The target was an ArnR1-like winged helix-turn-helix domain-containing protein from Sulfuracidifex.

Target sequence: MNRCRHDIVMDILISIKNGRRKITEICTSSNLPVDRGKKILDEMCRQGLVLNVNGEFRLSSKGYSWLEIYNMVEQYLTGGDEV

Starting nanobody, numbered sequentially along the chain: QVQLVESGGGLVQPGGSLRLSCAASGFTFGIVEYGWYRQAPGKQRELVARFPIYGDPNYADSVKGRFTISGDNAKNTVYLQMNSLKPEDTAVYYCNAVEELSVGSGREEQYWGQGTQVTVSS

This is the structural model for those sequences.
């Protein structure tokens, strides 16, 4: 039911990978209130996971690597049914 | 110093096609996204297409199905194939690139080309 921080970060990274760029789009697709989403995105920028270009977010190389690691772990645990 | 050089613009009739190219050089780190933007006289610059290295290309609604963005990493070049051109596509087209300034830094720099004119007129 409740998502851990890694799941929330993953949802945000997937949202951006799928082409969402602005805070409202990202929060909607990540099921987050905008105020909380802003705080999380600011932290993700400081951690180097995303890049904020004039209010539009992009994946960094580090953020993409996190997604790939997360996907590999999920595939290992679920037997490789994932895309 | 990063340089973006656009080419491929010109005059074309409605329904015609053009292919724009943008060659990037001089970056120190890695480009994470290329983009094409356009600006018609008296209007604001608007997004046409994005080519993220770490994601799928995406397009403005007005060009979906007609324009295709693609890249050649070996040449550090991004292309915009423009088909079924309409008079409302007339604009200066600008190449854009976003550089990640060292891995994990969270810092970026944005660069623009000088633009190439596309005119769609009978």
């Amino acid at each position: 039911m409740n998502r851990c921080r890694h799941d929330i970060v993953m949802d945000i990274l997937i949202s951006i990978k799928n082409g969402r760029r602005k805070i409202t789009e990202i929060c909607t697709s990540s099921n987050l209130p905008v105020d909380r989403g802003k705080k999380i995105l600011d932290e993700m920028c400081r951690q180097g996971l995303v890049l904020n270009v004039n209010g539009e977010f992009r994946l960094s190389s580090k953020g993409y690597s996190w997604l790939e690691i997360y996907n590999m772990v999920e595939q290992y645990l679920t037997g490789g049914d994932e895309v | 110093q990063v340089q973006l050089v656009e080419s491929g613009g010109g005059l074309v009739q409605p329904g015609g096609s053009l292919r724009l190219s943008c060659a990037a050089s001089g970056f120190t780190f890695g480009i994470v996204e290329y983009g094409w933007y356009r600006q018609a006289p008296g209007k604001q610059r608007e997004l046409v297409a994005r080519f993220p290295i770490y994601g799928d290309p995406n397009y403005a609604d007005s060009v979906k199905g007609r324009f295709t963005i693609s890249g050649d990493n070996a040449k550090n070049t991004v292309y915009l194939q423009m088909n079924s051109l309409k008079p409302e596509d007339t604009a200066v087209y600008y190449c854009n690139a976003v550089e990640e300034l060292s891995v994990g830094s969270g810092r970026e720099e944005q660069y623009w080309g000088q633009g190439t004119q596309v005119t769609v007129s009978s």

All structures and binding outcomes described here were predicted by computation, and none was measured.

## Mutant 1: G106I

As a variant of the starting design, the first template, G106I was predicted to be a weaker binder. G106, in the binder's CDR3, had only grazed target C45, G48, V50 and L51. With isoleucine, no reliable pose emerged. Glycine is tiny and permits unusual backbone angles, so a branched side chain may have crowded the site or strained the loop.

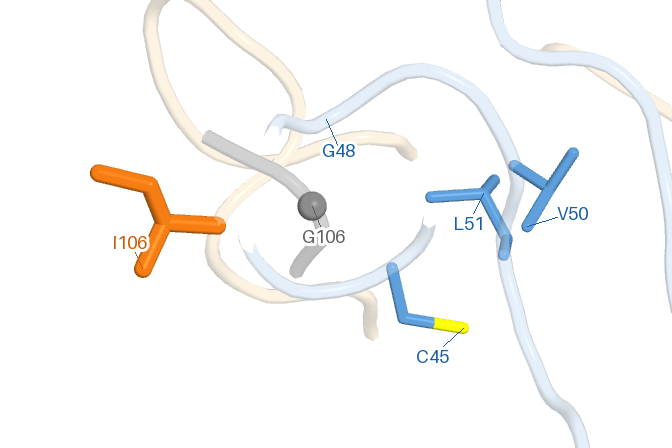
G106I beside target C45, G48, V50 and L51, with the old side chain gray, the new one orange and target residues blue, as in all close-ups. Only one of the repeated predictions is pictured each time, with dashes for its possible hydrogen bonds; the description keeps to bonds found in a majority of the models.

## Mutant 2: E33D+Y54T+G104A

The E33D+Y54T+G104A mutant was modelled as a far worse binder than the template. Binder E33 (CDR1) had formed salt bridges with target R21 and R58, Y54 (CDR2) had lain against target L59, S60, S61 and Y64, and G104 (CDR3) had made little contact. The mutant could not be placed confidently. Shortening two well-engaged side chains was a plausible cause, though the replacements were not separated.

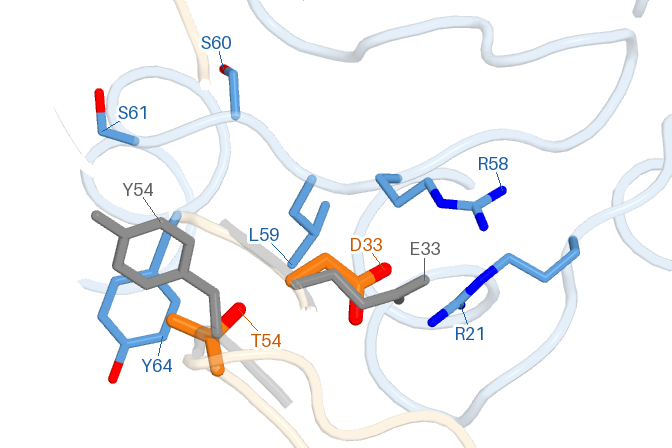
Y54T and E33D laid onto the template's pose, near target R21, R58, L59, S61 and Y64.

## Mutant 3: Y54W+D56K+V103Y

With Y54W+D56K+V103Y, the predicted complex was far more stable. W54 covered the same target patch as tyrosine, with a larger ring. K56 in CDR2, like the aspartate before it, only brushed target K17. In CDR3, V103 had scarcely reached the target, whereas Y103 packed against S61 and K62 in a target helix. Binder F29 and E100 also gained packing on S61. Broader aromatic coverage probably helped, although the credit belonged to the set, which became the template.

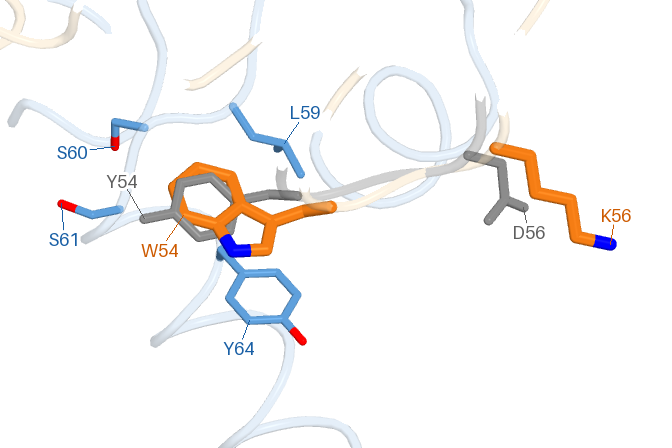
Y54W and D56K, shown with target L59, S60, S61 and Y64.

## Mutant 4: W54M+E100H+E108L

For W54M+E100H+E108L, expected binding was far weaker than the template's, and no dependable pose was found. Besides the tryptophan ring, the mutant gave up two CDR3 glutamates: E100, which had hydrogen-bonded to target S61, including its backbone, and E108, which had rested on target L51 and V53. Any of these losses could have mattered.

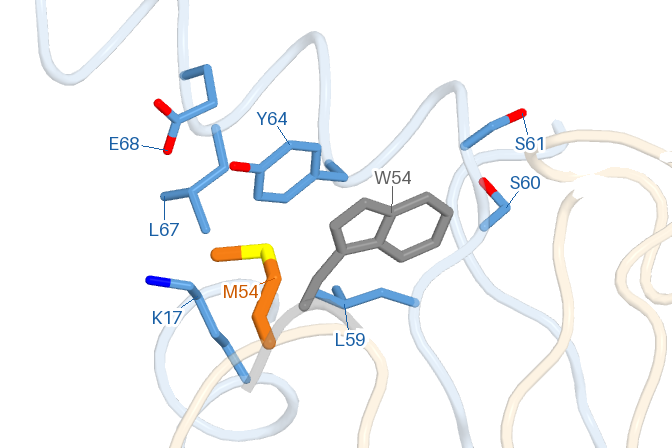
W54M laid onto the template's pose, near target L59, S60, S61 and Y64.

## Mutant 5: N58H+Y103I+E108Y

The binder bearing N58H+Y103I+E108Y underperformed the template in the prediction. Y108 packed on target N52 and V53 and hydrogen-bonded to the N52 backbone. However, I103 lost the tyrosine's hold on target S61 and K62, and H58 in CDR2 lost a marginal contact with target G19. Binder F29 also left S61, while V32 and E100 lost packing on target L51. The losses apparently outweighed the new bond.

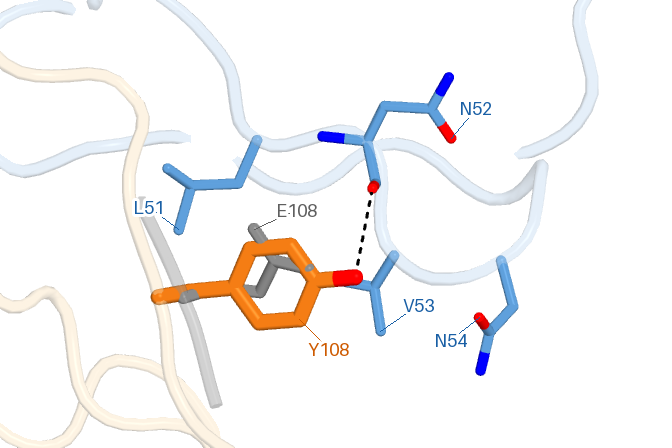
E108Y beside target L51, N52, V53 and N54.

## Mutant 6: G55E+G104D+E108L

G55E+G104D+E108L was computed to be a much weaker binder. Where CDR2 G55 had hardly touched the target, E55 packed on K17 and L59, formed a salt bridge with R21 and bonded to the L59 backbone. Binder D104 remained peripheral, L108 kept target L51 but lost V53, and binder F29 and V32 lost their packing. The contacts did not readily explain so large a decline; replacing two glycines may have strained the loops.

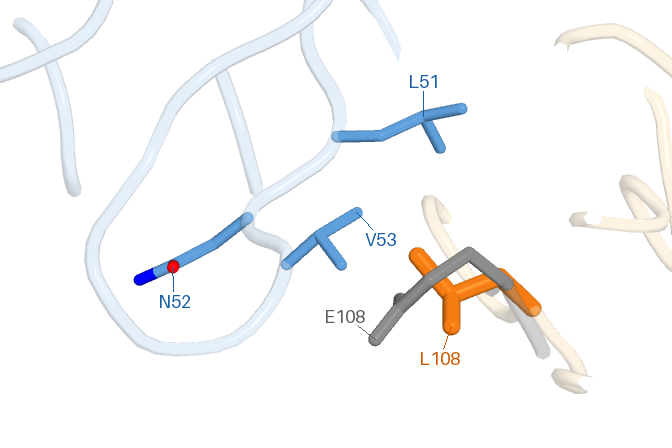
E108L beside target L51, N52 and V53.

## Mutant 7: V98I

The V98I mutant was predicted to be about as good a binder as the template. In CDR3, V98 had packed on target V53, and isoleucine, one carbon larger, also reached target R58. The extra contact brought no clear benefit, and the template was retained.

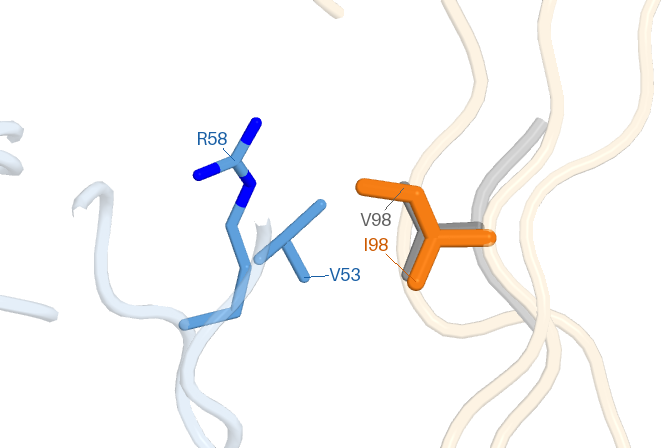
V98I beside target V53 and R58.

## Mutant 8: E108Y

With E108Y alone, the modelled complex was more stable. Glutamate had rested on target L51 and V53. Tyrosine covered both, added N52 and hydrogen-bonded to its backbone, although binder V32 and E100 lost packing on L51. A ring with a polar tip probably suited this largely nonpolar strand better than a charged group did. This became the template, and suggested that mutant 5 had suffered from its other replacements.

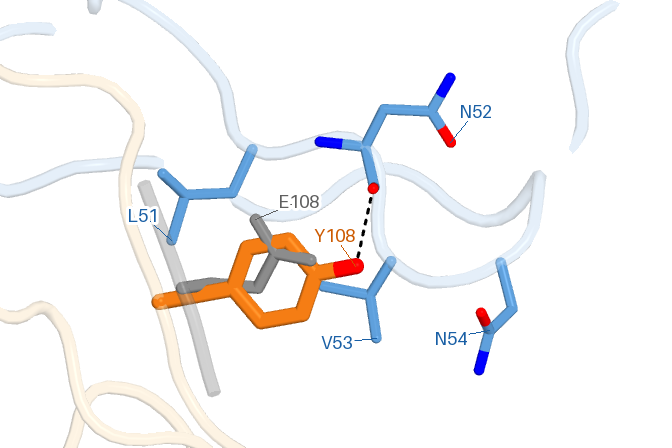
E108Y against target L51, N52, V53 and N54.

## Mutant 9: G106K

For G106K, binding was expected to be weaker than the template's. Glycine had lightly touched target G48 and L51, while lysine packed on target C45. That contact did not explain the decline. Since isoleucine had also fared poorly, the loop probably depended on glycine's small size or backbone freedom.

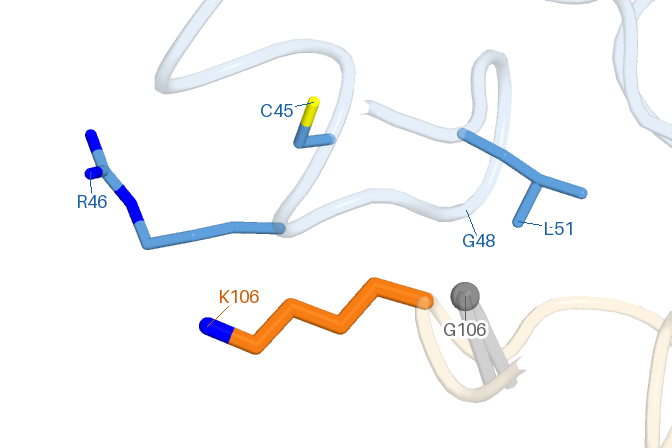
G106K beside target C45, R46, G48 and L51.

## Mutant 10: V32N+Y103K+G106S

The binder bearing V32N+Y103K+G106S fell far short of the template in the prediction. Two weakly engaged positions gained hydrogen bonds: N32 in CDR1 to the backbone of target L59, and S106 to that of target C45. But K103 only skimmed target S61, and binder Y108 lost packing on target L51 and N52. The new bonds apparently could not compensate for the lost aromatic packing and glycine.

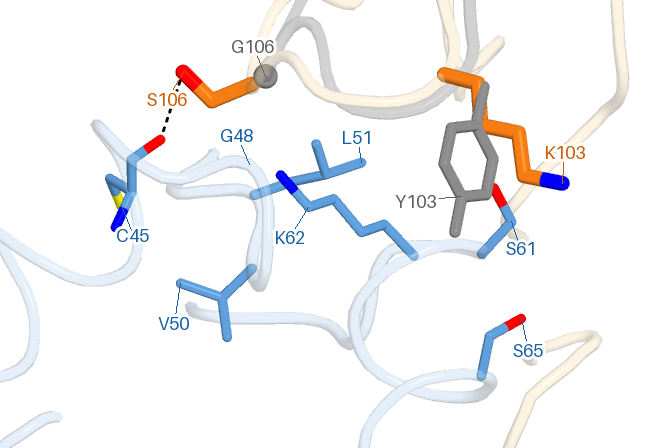
G106S and Y103K, shown with target C45, L51, S61 and K62.

## Mutant 11: V32G+R50Y+G104F

V32G+R50Y+G104F was predicted to be a far weaker binder. In CDR2, R50 had formed a salt bridge with target E56 and packed on R21, despite lying near the like charges of target R21 and R58. Y50 packed on R58 instead, G32 made no lasting contact, and F104 remained peripheral. Binder Y37 and L47 gained contacts while F29, Y108 and Q110 lost some, suggesting that the nanobody had shifted unfavorably.

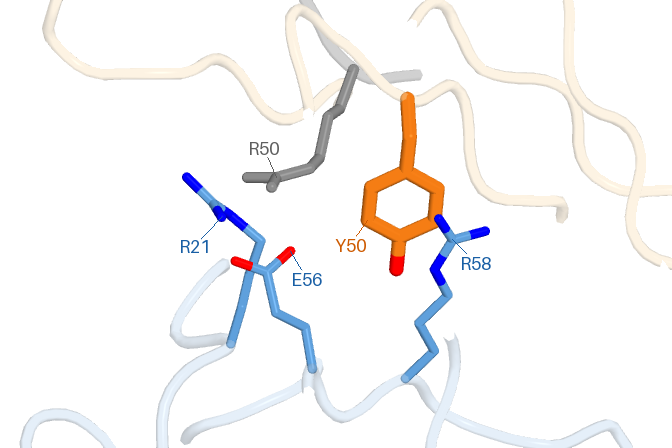
R50Y beside target R21, E56 and R58.

## Mutant 12: Y103T

The Y103T mutant was modelled as a worse binder than the template. Threonine made only glancing contact with target S61, where tyrosine had packed on both S61 and K62. Binder F29 and Y108 also lost packing, on target S61 and L51 respectively. This single replacement suggested that a short side chain could not span the helix surface.

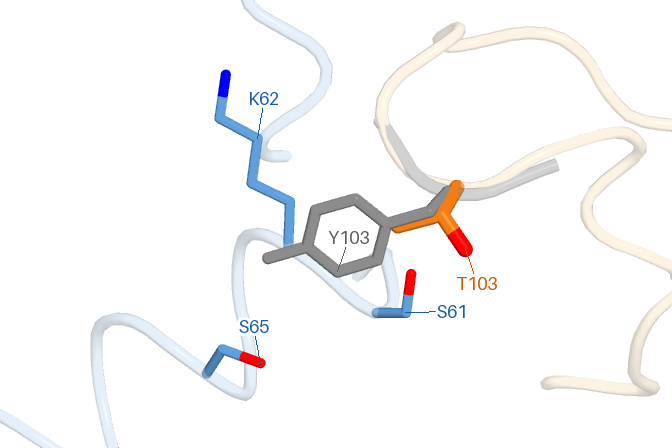
Y103T beside target S61, K62 and S65.

## Mutant 13: Y103H

With Y103H, the computed complex was less stable. Histidine kept the packing on target S61 and K62 and added a hydrogen bond to S61. Binder K56 gained contact with target N18, but binder F29 left S61. The contacts alone hardly explained the result; tyrosine's larger, less polar ring may have buried the surface more effectively.

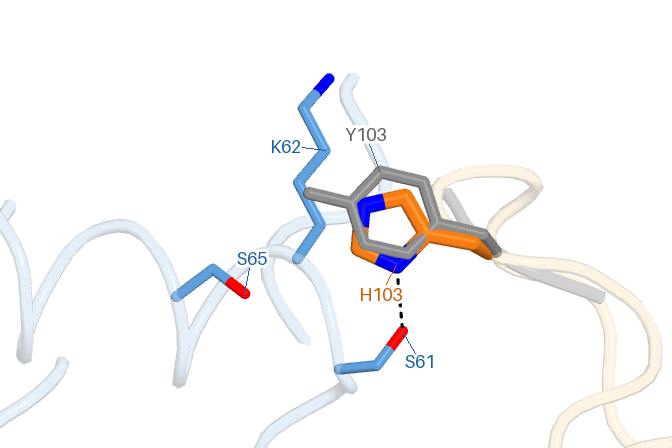
Y103H beside target S61, K62 and S65.

## Mutant 14: E33F+P52L+G104I

For E33F+P52L+G104I, expected binding was far weaker than the template's, with no trustworthy pose. Phenylalanine could not reproduce the salt bridges from E33 to target R21 and R58. Binder P52 (CDR2) and G104 had made little contact but may have shaped their loops, so the cause remained unresolved.

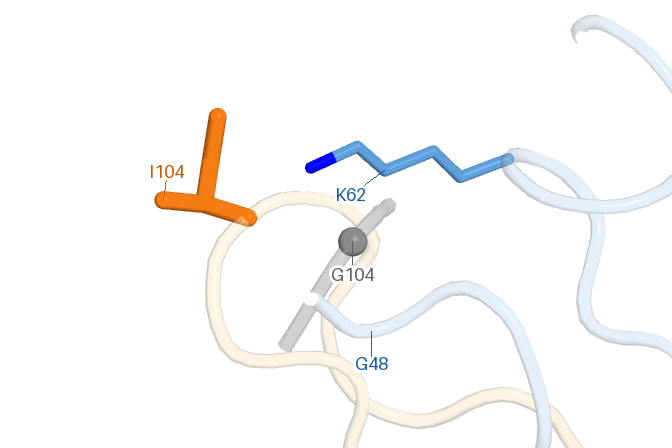
G104I laid onto the template's pose, near target G48 and K62.

## Mutant 15: P52V+V98G+Y108H

The binder bearing P52V+V98G+Y108H was predicted to underperform the template by a wide margin, and its placement was uncertain. Binder P52 and V98 had only brushed target R21 and V53 respectively, whereas Y108 had covered the target strand from L51 to V53. A smaller ring and looser loops were both possible causes.

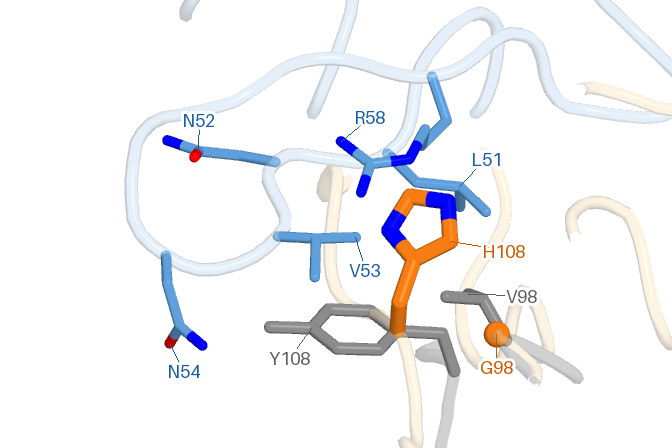
Y108H and V98G laid onto the template's pose, near target L51, N52, V53 and R58.

## Mutant 16: Q110M

Q110M was computed to bind about as well as the template. In CDR3, methionine packed on target V53 as glutamine had, while binder Y108 lost packing on target L51. The glutamine amide therefore seemed dispensable, but removing it offered no advantage, and Q110 stayed.

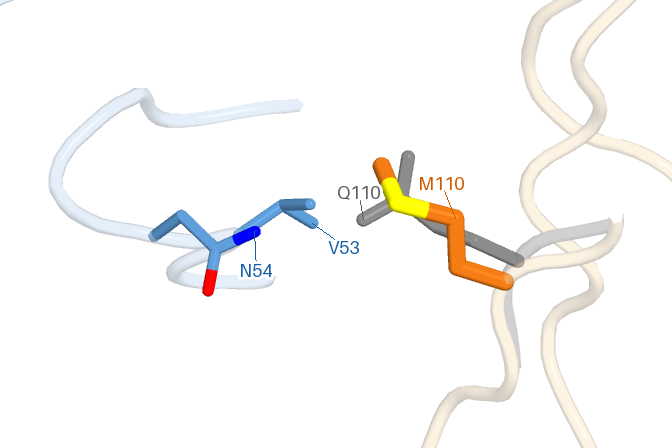
Q110M beside target V53 and N54.

## Mutant 17: F29I+E33D+P52S

The F29I+E33D+P52S mutant was predicted to be a far worse binder. I29 in CDR1 lost the phenylalanine's contact with target S61, and S52 made no steady contact. D33 kept the salt bridge to target R58 but lost that to R21, probably because aspartate is shorter. Binder R50 lost its bridge to target E56. New contacts from binder R50 and N58 apparently did not offset these combined losses.

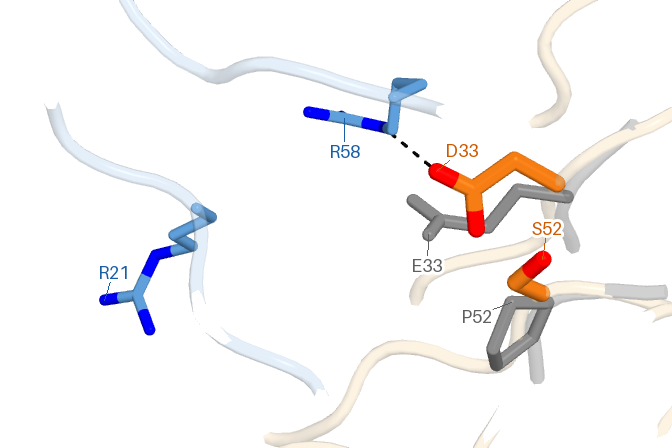
E33D and P52S, shown with target R21 and R58.

## Mutant 18: P52W+G55L+Y108T

With P52W+G55L+Y108T, the modelled complex was much less stable. Binder W52 found no lasting contact, while L55 packed on target K17, which glycine had only grazed. T108 retained target L51 and V53 but lost both the packing and the hydrogen bond at N52. That loss probably contributed, perhaps alongside distortion of CDR2.

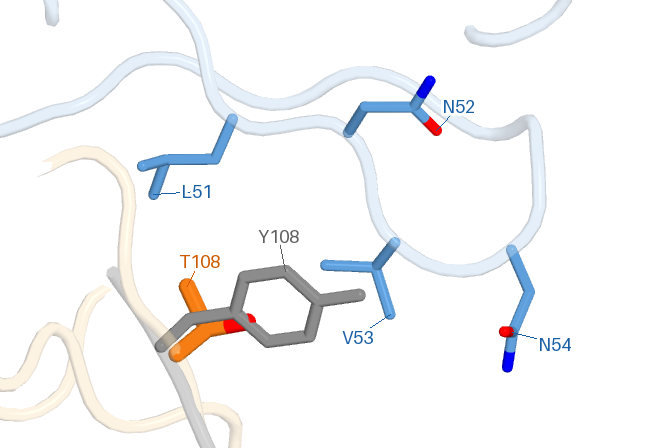
Y108T beside target L51, N52, V53 and N54.

## Mutant 19: R50N+P57I+V98I

For R50N+P57I+V98I, binding was expected to be stronger than the template's. N50 gave up the salt bridge to target E56, but removed a positive charge near target R21 and R58 and hydrogen-bonded to R21. I98 packed on target V53 and R58, and binder K56 gained packing on target N18. CDR2 position 57 made no steady contact before or after.

V98I alone had changed little in an earlier template, so relief of repulsion together with the new bond was a plausible explanation. R50N was not isolated, however, and mutant 11 had removed the same charge and fared poorly. All three replacements were kept.

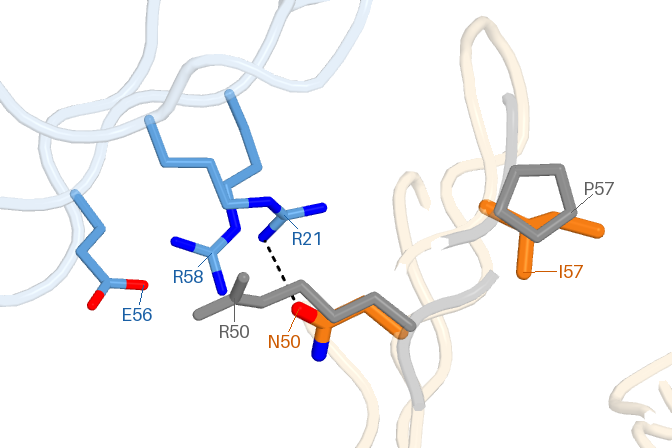
R50N and P57I, shown with target R21, E56 and R58.

## What the predictions favored

Mutant 19 was the best design overall. It carried R50N+Y54W+D56K+P57I+V98I+V103Y+E108Y, had a confidently modelled interface and was predicted to bind far better than the starting nanobody.

Final sequence: QVQLVESGGGLVQPGGSLRLSCAASGFTFGIVEYGWYRQAPGKQRELVANFPIWGKINYADSVKGRFTISGDNAKNTVYLQMNSLKPEDTAVYYCNAIEELSYGSGRYEQYWGQGTQVTVSS

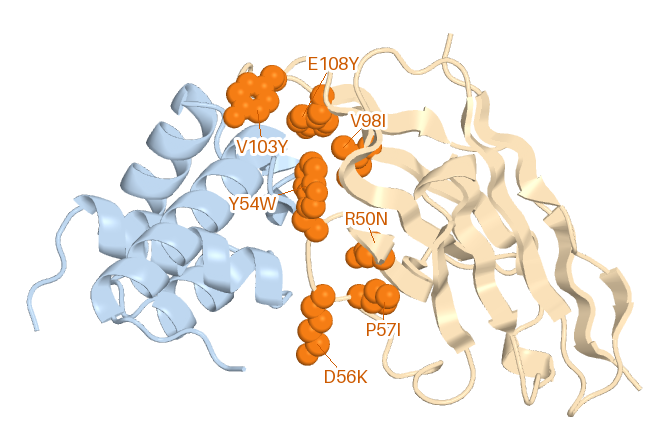
The whole final complex, with the target pale blue, the binder pale orange and side chains differing from the start as orange spheres.

The predictions favored three large aromatic side chains on the binder: W54 over target L59 to S61 and Y64, Y103 against target S61 and K62, and Y108 along target L51 to V53, bonded to the N52 backbone. Single replacements supported the two tyrosines, while W54 arrived as part of a set. Binder F29, I98 and Q110 supplied further packing, with some latitude at the last two.

The favored polar contacts were binder E100 hydrogen-bonding to target S61, E33 bridging target R21 and R58, and a neutral hydrogen-bonding partner for R21 at binder position 50. K56 added a backbone-to-backbone bond with target K17.

The predictions argued against smaller side chains at binder position 103 and against replacing G106. Mutants altering binder E33, P52, G55 or G104 also fared poorly, though always in combination. Added hydrogen bonds were generally not worth losing aromatic packing or loop glycines.